Mutations in a nanobody directed at an acyl-CoA thioesterase

A lone tryptophan marks the site examined here, a patch of helix, strand and loop on an acyl-CoA thioesterase from a Gemmatimonadaceae bacterium. All structures and binding effects described below were computed, and none was measured.

Target sequence: MRYAETDQMGVVYHANYLVWCEIGRTDFIRELGTPYAELEKENIALAVVDAKLRFHGAARYDDLIRVTTSLKEVRSRMITFDYLIEHAETGSRFVSASTTLASINRDSKPVSLPADLRRKLENALT

Starting nanobody: QVQLVESGGGLAQAGGSLRLSCAASGRTISDYPMAWFRQPPGKEREFVAAGAWPGGEPYYADSVKGRFTISRDNAKNTVYLQMNSLKPEDTAVYYCAALSVGRSEIEARWAYWGQGTQVTVSS

This is the structural model for those sequences.
Amino acid sequence: MRYAETDQMGVVYHANYLVWCEIGRTDFIRELGTPYAELEKENIALAVVDAKLRFHGAARYDDLIRVTTSLKEVRSRMITFDYLIEHAETGSRFVSASTTLASINRDSKPVSLPADLRRKLENALT
Amino acid sequence: QVQLVESGGGLAQAGGSLRLSCAASGRTISDYPMAWFRQPPGKEREFVAAGAWPGGEPYYADSVKGRFTISRDNAKNTVYLQMNSLKPEDTAVYYCAALSVGRSEIEARWAYWGQGTQVTVSS
């Protein structure tokens, strides 16, 4: 973030980048054929246990944003995604991010990823 | 298209509570990331809270964390902002917003905004 003072349309607050990351990974998982509704049937949630953001430039709230989500790592109970957040029209880079999610049950205890989801994720690794 | 209408604003005393509602029409809010923003007098619009994807965690600005709670009722197609321990600096027009997300490549914009509801907190 390089703005010392905000301008007319407002500079994006850092928590908003995490919203964009969530949208990216949720869409990634849904496109594997495992919508969140199937995880909810098994009483499984994915909780962020680590997040890193590196700021390259400031986005504004009226920008059209492109989120590129990459799967970095899959373990029995954890998934790590990488994200690139850019201005969709100019290609200007705003944020590079990484999140690690843990698979948990309704009692917030760690559980293994559903086997079908884990297999799909492992097949999607690059 | 979705239309968003905020309500529940008004005058509160410091330390008090208000609950804002954002009623959506045109489409279900279960398909959209939803957020609250605010614009204090003479300042730019700023982020307050975002309702996570179903099953995800909410996000809050540091200035409101622990005091404000975002929630949604998908059956009523409504998003709420519960505001507790109000401070004079919470005085602002509060806006509800929905994020539009493209399908072929994730492109996103806060495309839908309500007209806003005034919250005034006196000391």

Residues were numbered sequentially along each chain, not by an antibody scheme. Each step made one nanobody mutation in the incumbent, the best design to that point, and was compared against it. The starting design had no reliable modelled position on the target.

Step 1. Y59W, in CDR2, was predicted to weaken binding. It enlarged an aromatic side chain and removed its hydroxyl, but neither version could be placed with confidence, so no contact explained the loss.

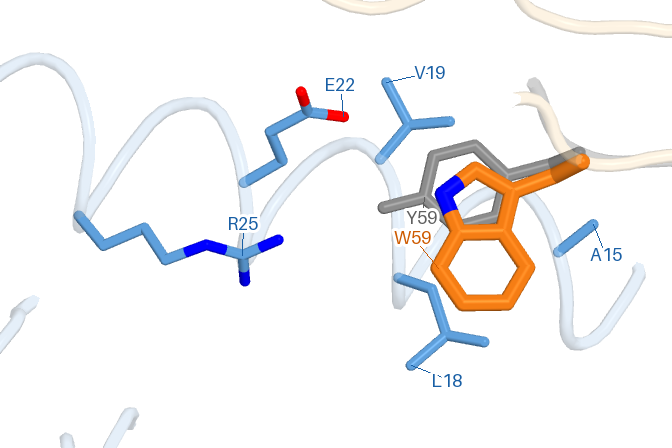
Y59W with target A15, L18, V19, E22 and R25; close-ups show the old side chain in gray, the new in orange and target residues in blue. Throughout, dashed lines are the polar contacts of just the one model drawn; the discussion ignores those that don't recur across predictions.

Step 2. L99V, in CDR3, also weakened predicted binding. Valine is shorter than leucine and branches closer to the backbone; without a dependable complex, the cause remained open.

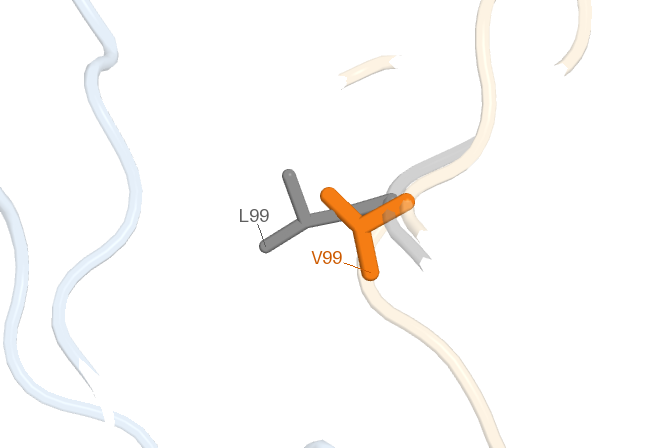
L99V, with the old binder overlaid on the new pose and no target residue near enough to draw.

Step 3. With Y59D, binding was expected to weaken. A short acid replaced the CDR2 ring, and the nanobody's position stayed uncertain.

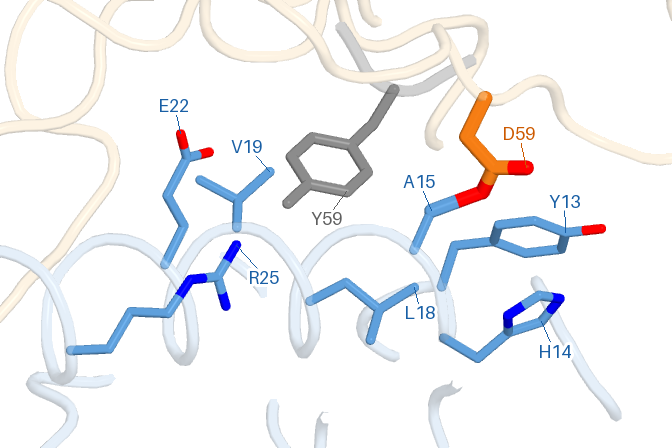
Y59D with nearby target residues, including A15, L18, V19 and E22.

Step 4. P33F, in CDR1, was predicted to weaken binding. It exchanged a compact, rigid residue for a bulky aromatic one, again with no trustworthy contacts to interpret.

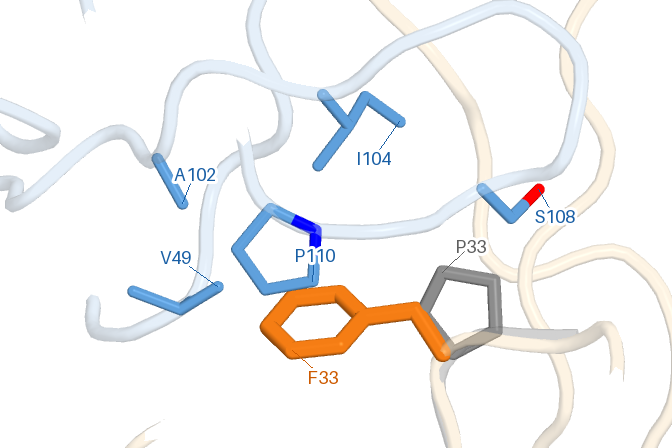
P33F with target V49, A102, I104, S108 and P110, the old binder overlaid on the new pose.

Step 5. E107P, in CDR3, gave weaker predicted binding. Proline removed a charge and restricted the backbone, but the complex was too uncertain to show whether either mattered.

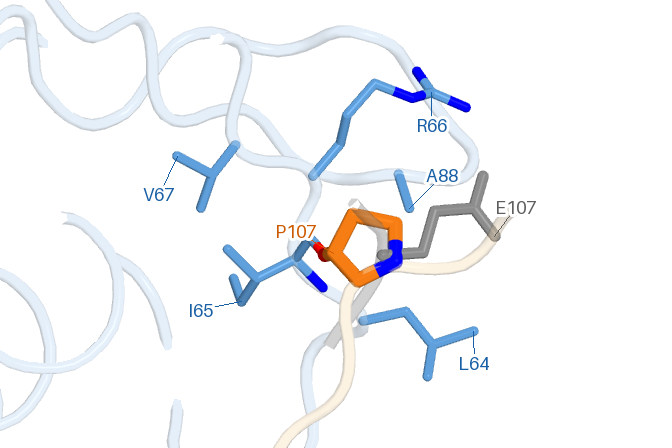
E107P with target L64, I65, R66, V67 and A88.

Step 6. R109Y was predicted to weaken binding. Trading this CDR3 positive charge for an aromatic ring left the nanobody without a well-defined position.

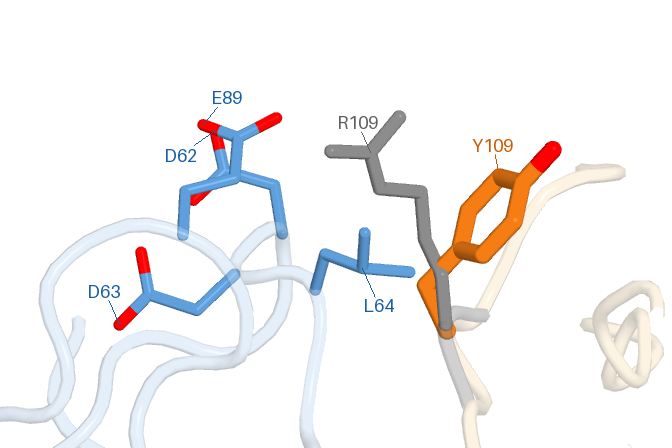
R109Y with target D62, D63, L64 and E89.

Step 7. For Y59F, the prediction was weaker binding. Only the tyrosine hydroxyl was removed, though no reliable model tied that group to a partner on the target.

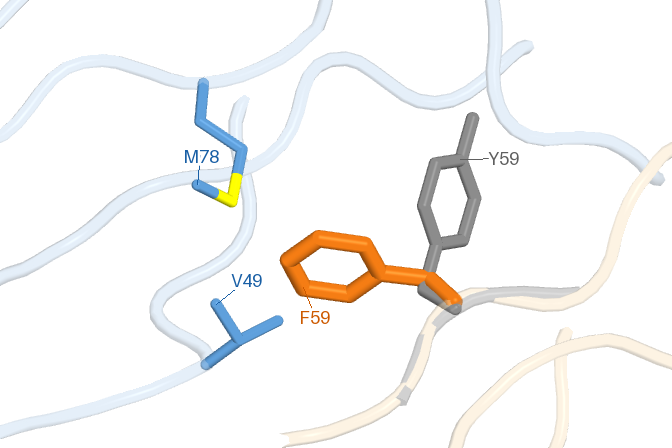
Y59F with target V49 and M78, the old binder overlaid on the new pose.

Step 8. Y59E left predicted binding about the same. The longer acid fared better than aspartate had, for reasons the uncertain complex could not reveal. The starting design remained the incumbent.

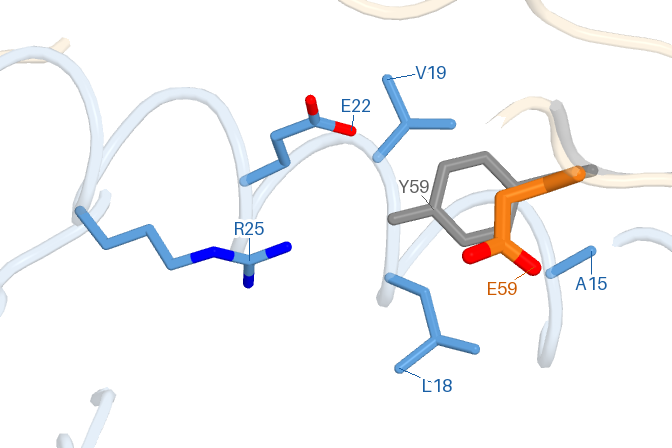
Y59E with target A15, L18, V19, E22 and R25.

Step 9. E107L was predicted to strengthen binding and was carried forward. The nanobody now adopted a credible pose, with L107 lying against R66 on a target strand. Arginine has a hydrocarbon stem beneath its charged tip, which may have suited leucine. Unlike the proline of step 5, leucine also left the backbone free to extend.

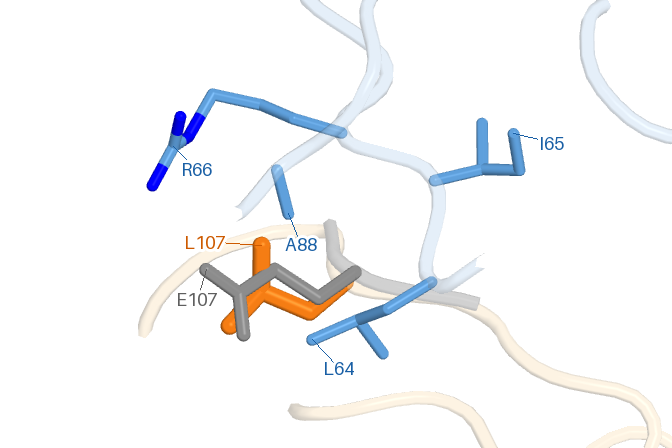
E107L with target L64, I65, R66 and A88.

Step 10. L107F made little difference to predicted binding. The ring kept the contact with target R66 and reached target A88, while the nanobody's A61 met target Y13. However, the salt bridge from nanobody E105 to R66 was lost, perhaps offsetting these gains. Leucine was retained.

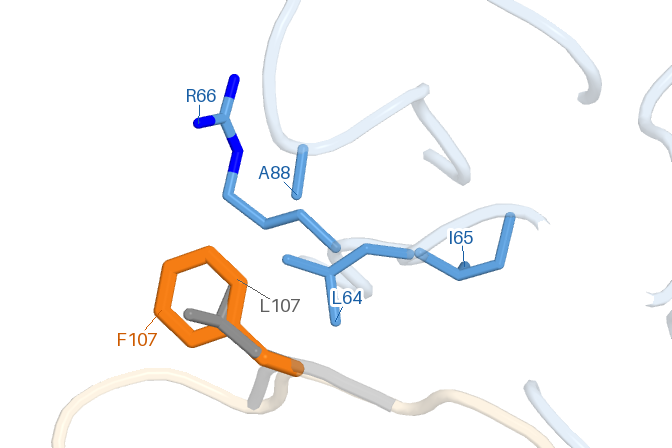
L107F with target L64, I65, R66 and A88.

Step 11. L99F was predicted to weaken binding sharply. In the incumbent, L99 rested on I23 of the target helix; with phenylalanine, the complex could no longer be placed reliably. The ring was probably too bulky for that space. Together with the less certain valine result, this suggested a close fit for leucine.

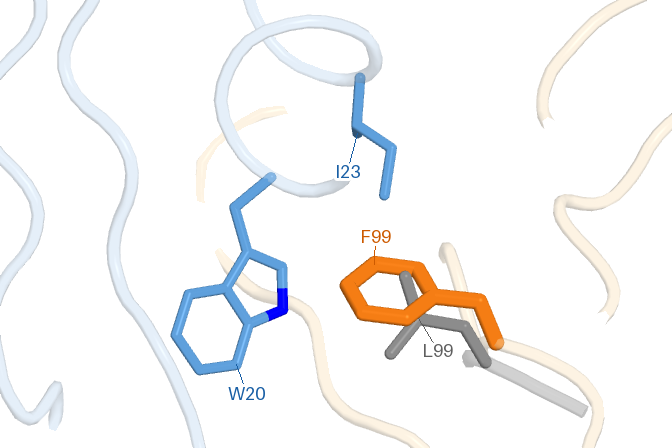
L99F with target W20 and I23.

Step 12. R109Y, now made in the L107 background, left predicted binding essentially unchanged. Arginine had packed against target L64, and tyrosine touched target D62 and D63 as well. The wider contact brought no evident benefit, so arginine stayed.

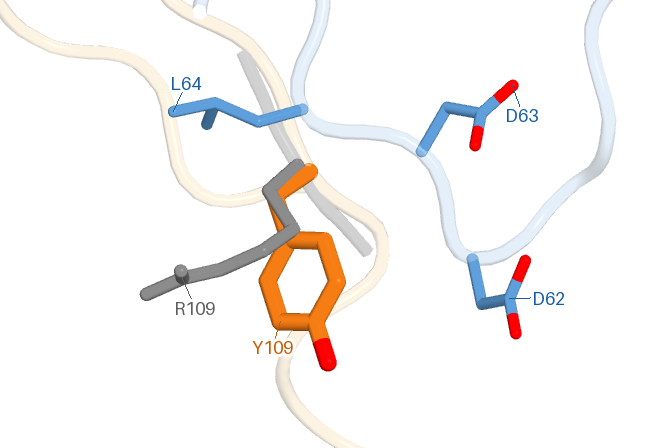
R109Y with target D62, D63 and L64.

Step 13. I106M, in CDR3, was predicted to strengthen binding greatly and became the incumbent. Methionine preserved isoleucine's packing against target D27 and V67 and its backbone hydrogen bond to V67, and added a contact with target I23. Elsewhere, nanobody L107 gained packing on target L64, and nanobody W110 formed a hydrogen bond to target N16. The longer, flexible side chain appeared to bridge helix and strand, possibly seating the whole loop better.

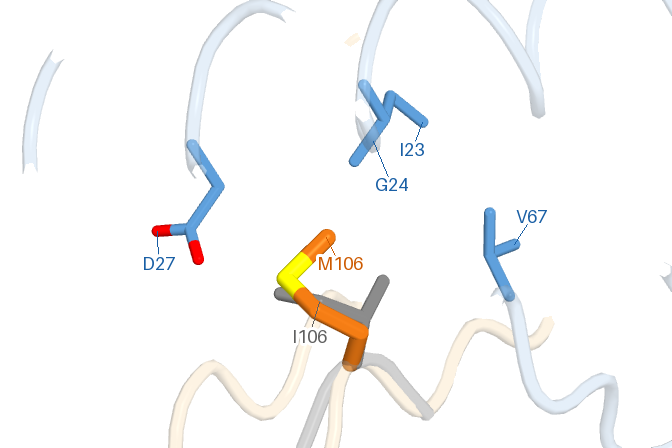
I106M with target I23, G24, D27 and V67.

Step 14. M106N weakened predicted binding and was discarded. The backbone hydrogen bond to target V67 survived, but packing against I23, D27 and V67 disappeared. Asparagine was presumably too short and polar to fill the space that methionine, and less fully isoleucine, had occupied.

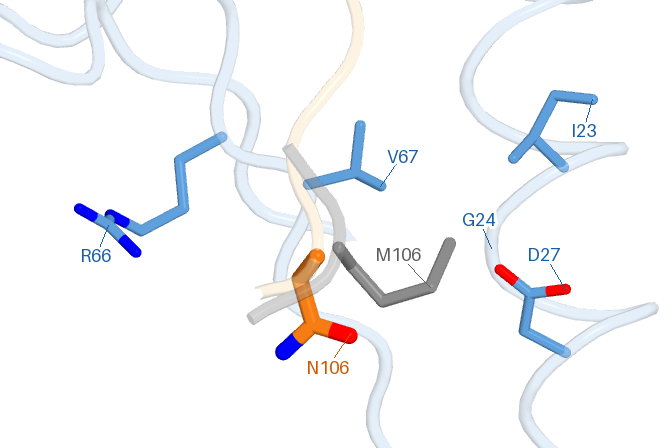
M106N with target I23, G24, D27, R66 and V67.

Step 15. A108R, in CDR3, caused a large predicted weakening of binding. Alanine had made a backbone hydrogen bond to target I65, whereas the variant had no dependable pose. With the bond from position 106 to V67, this suggested that CDR3 ran closely along the target strand, leaving little room for a long, charged side chain. Alanine was kept.

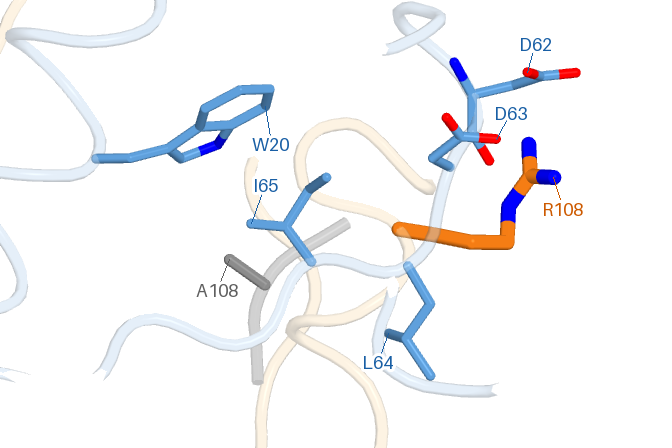
A108R with target W20, D62, D63, L64 and I65, the variant overlaid on the earlier design's pose.

Step 16. P54S, in CDR2, was predicted to strengthen binding substantially and was adopted. Proline had only grazed target E40. Serine hydrogen-bonded to target E22 through both its backbone and its side chain, and packed against E22 and Y36; neighbouring nanobody W53 also gained a backbone hydrogen bond to E22. Serine offers a hydroxyl and a backbone NH, both absent from proline, which likely let the loop settle around the carboxylate.

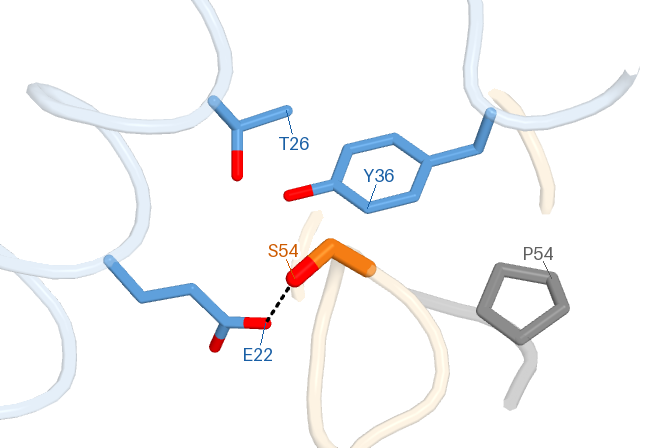
P54S with target E22, T26 and Y36, the old binder overlaid on the new pose.

Step 17. Under P33V, binding was predicted to weaken. Valine touched target I23 just as proline had, but other contacts shifted. Nanobody F47 left target V19 for target Y61, nanobody R45 lost Y61, and nanobody L99 lost target W20. Proline may have helped maintain the surrounding fit, and it was retained.

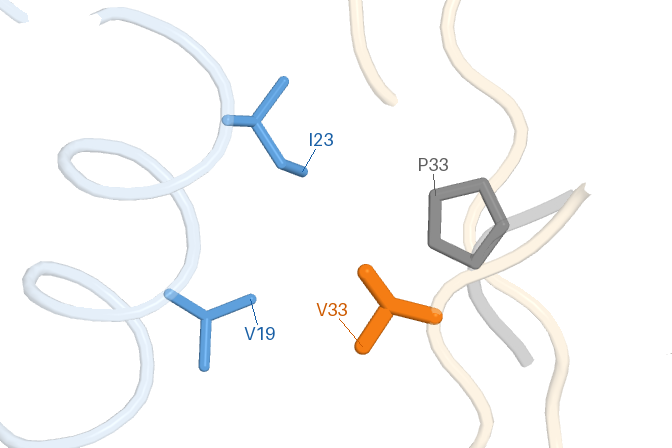
P33V with target V19 and I23.

The best design overall came from step 16 and carried E107L, I106M and P54S. It had a confidently modelled interface and was predicted to bind far more strongly than the starting nanobody.

Final nanobody: QVQLVESGGGLAQAGGSLRLSCAASGRTISDYPMAWFRQPPGKEREFVAAGAWSGGEPYYADSVKGRFTISRDNAKNTVYLQMNSLKPEDTAVYYCAALSVGRSEMLARWAYWGQGTQVTVSS

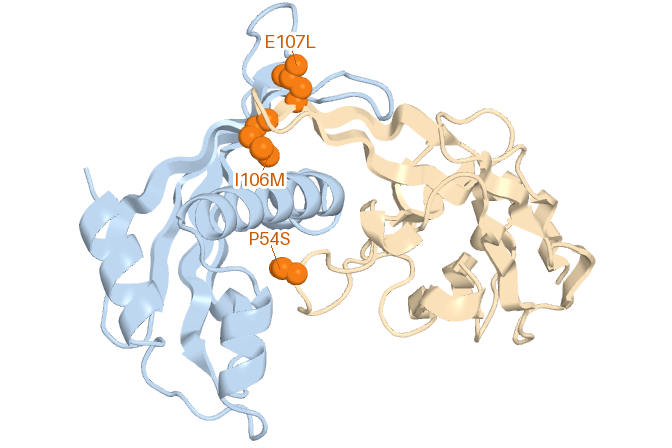
The final complex, with the target in pale blue, the nanobody in pale orange and side chains that differ from the start as orange spheres.

The predictions favored close nonpolar packing on the target helix around V19, W20 and I23. Nanobody P33, W53, L99, V101 and M106 converged on I23, while F47, Y59 and W110 covered V19. Position 99 did best with leucine, 33 with proline, and 106 with a long, flexible hydrophobic side chain. Along the target strand, the models favored backbone hydrogen bonds from positions 106 and 108 to V67 and I65, with a small residue at 108 and leucine or phenylalanine at 107.

Around this core, the models favored polar partners. Target E22 took hydrogen bonds from nanobody W53, S54 and Y59, with a small donor preferred to proline at 54. Nanobody R103 formed salt bridges with target D27 and E31, despite the nearby like charge of R30, and nanobody E105 and E44 paired with target R66 and R60, respectively. Framework F37, R45 and W113 packed against target Y61. Several of these contacts were never tested by mutation.

The predictions argued against an aromatic ring at 99, a short polar residue at 106, arginine at 108 and valine at 33. Extra contacts from aromatic rings at 107 or 109 brought no predicted gain.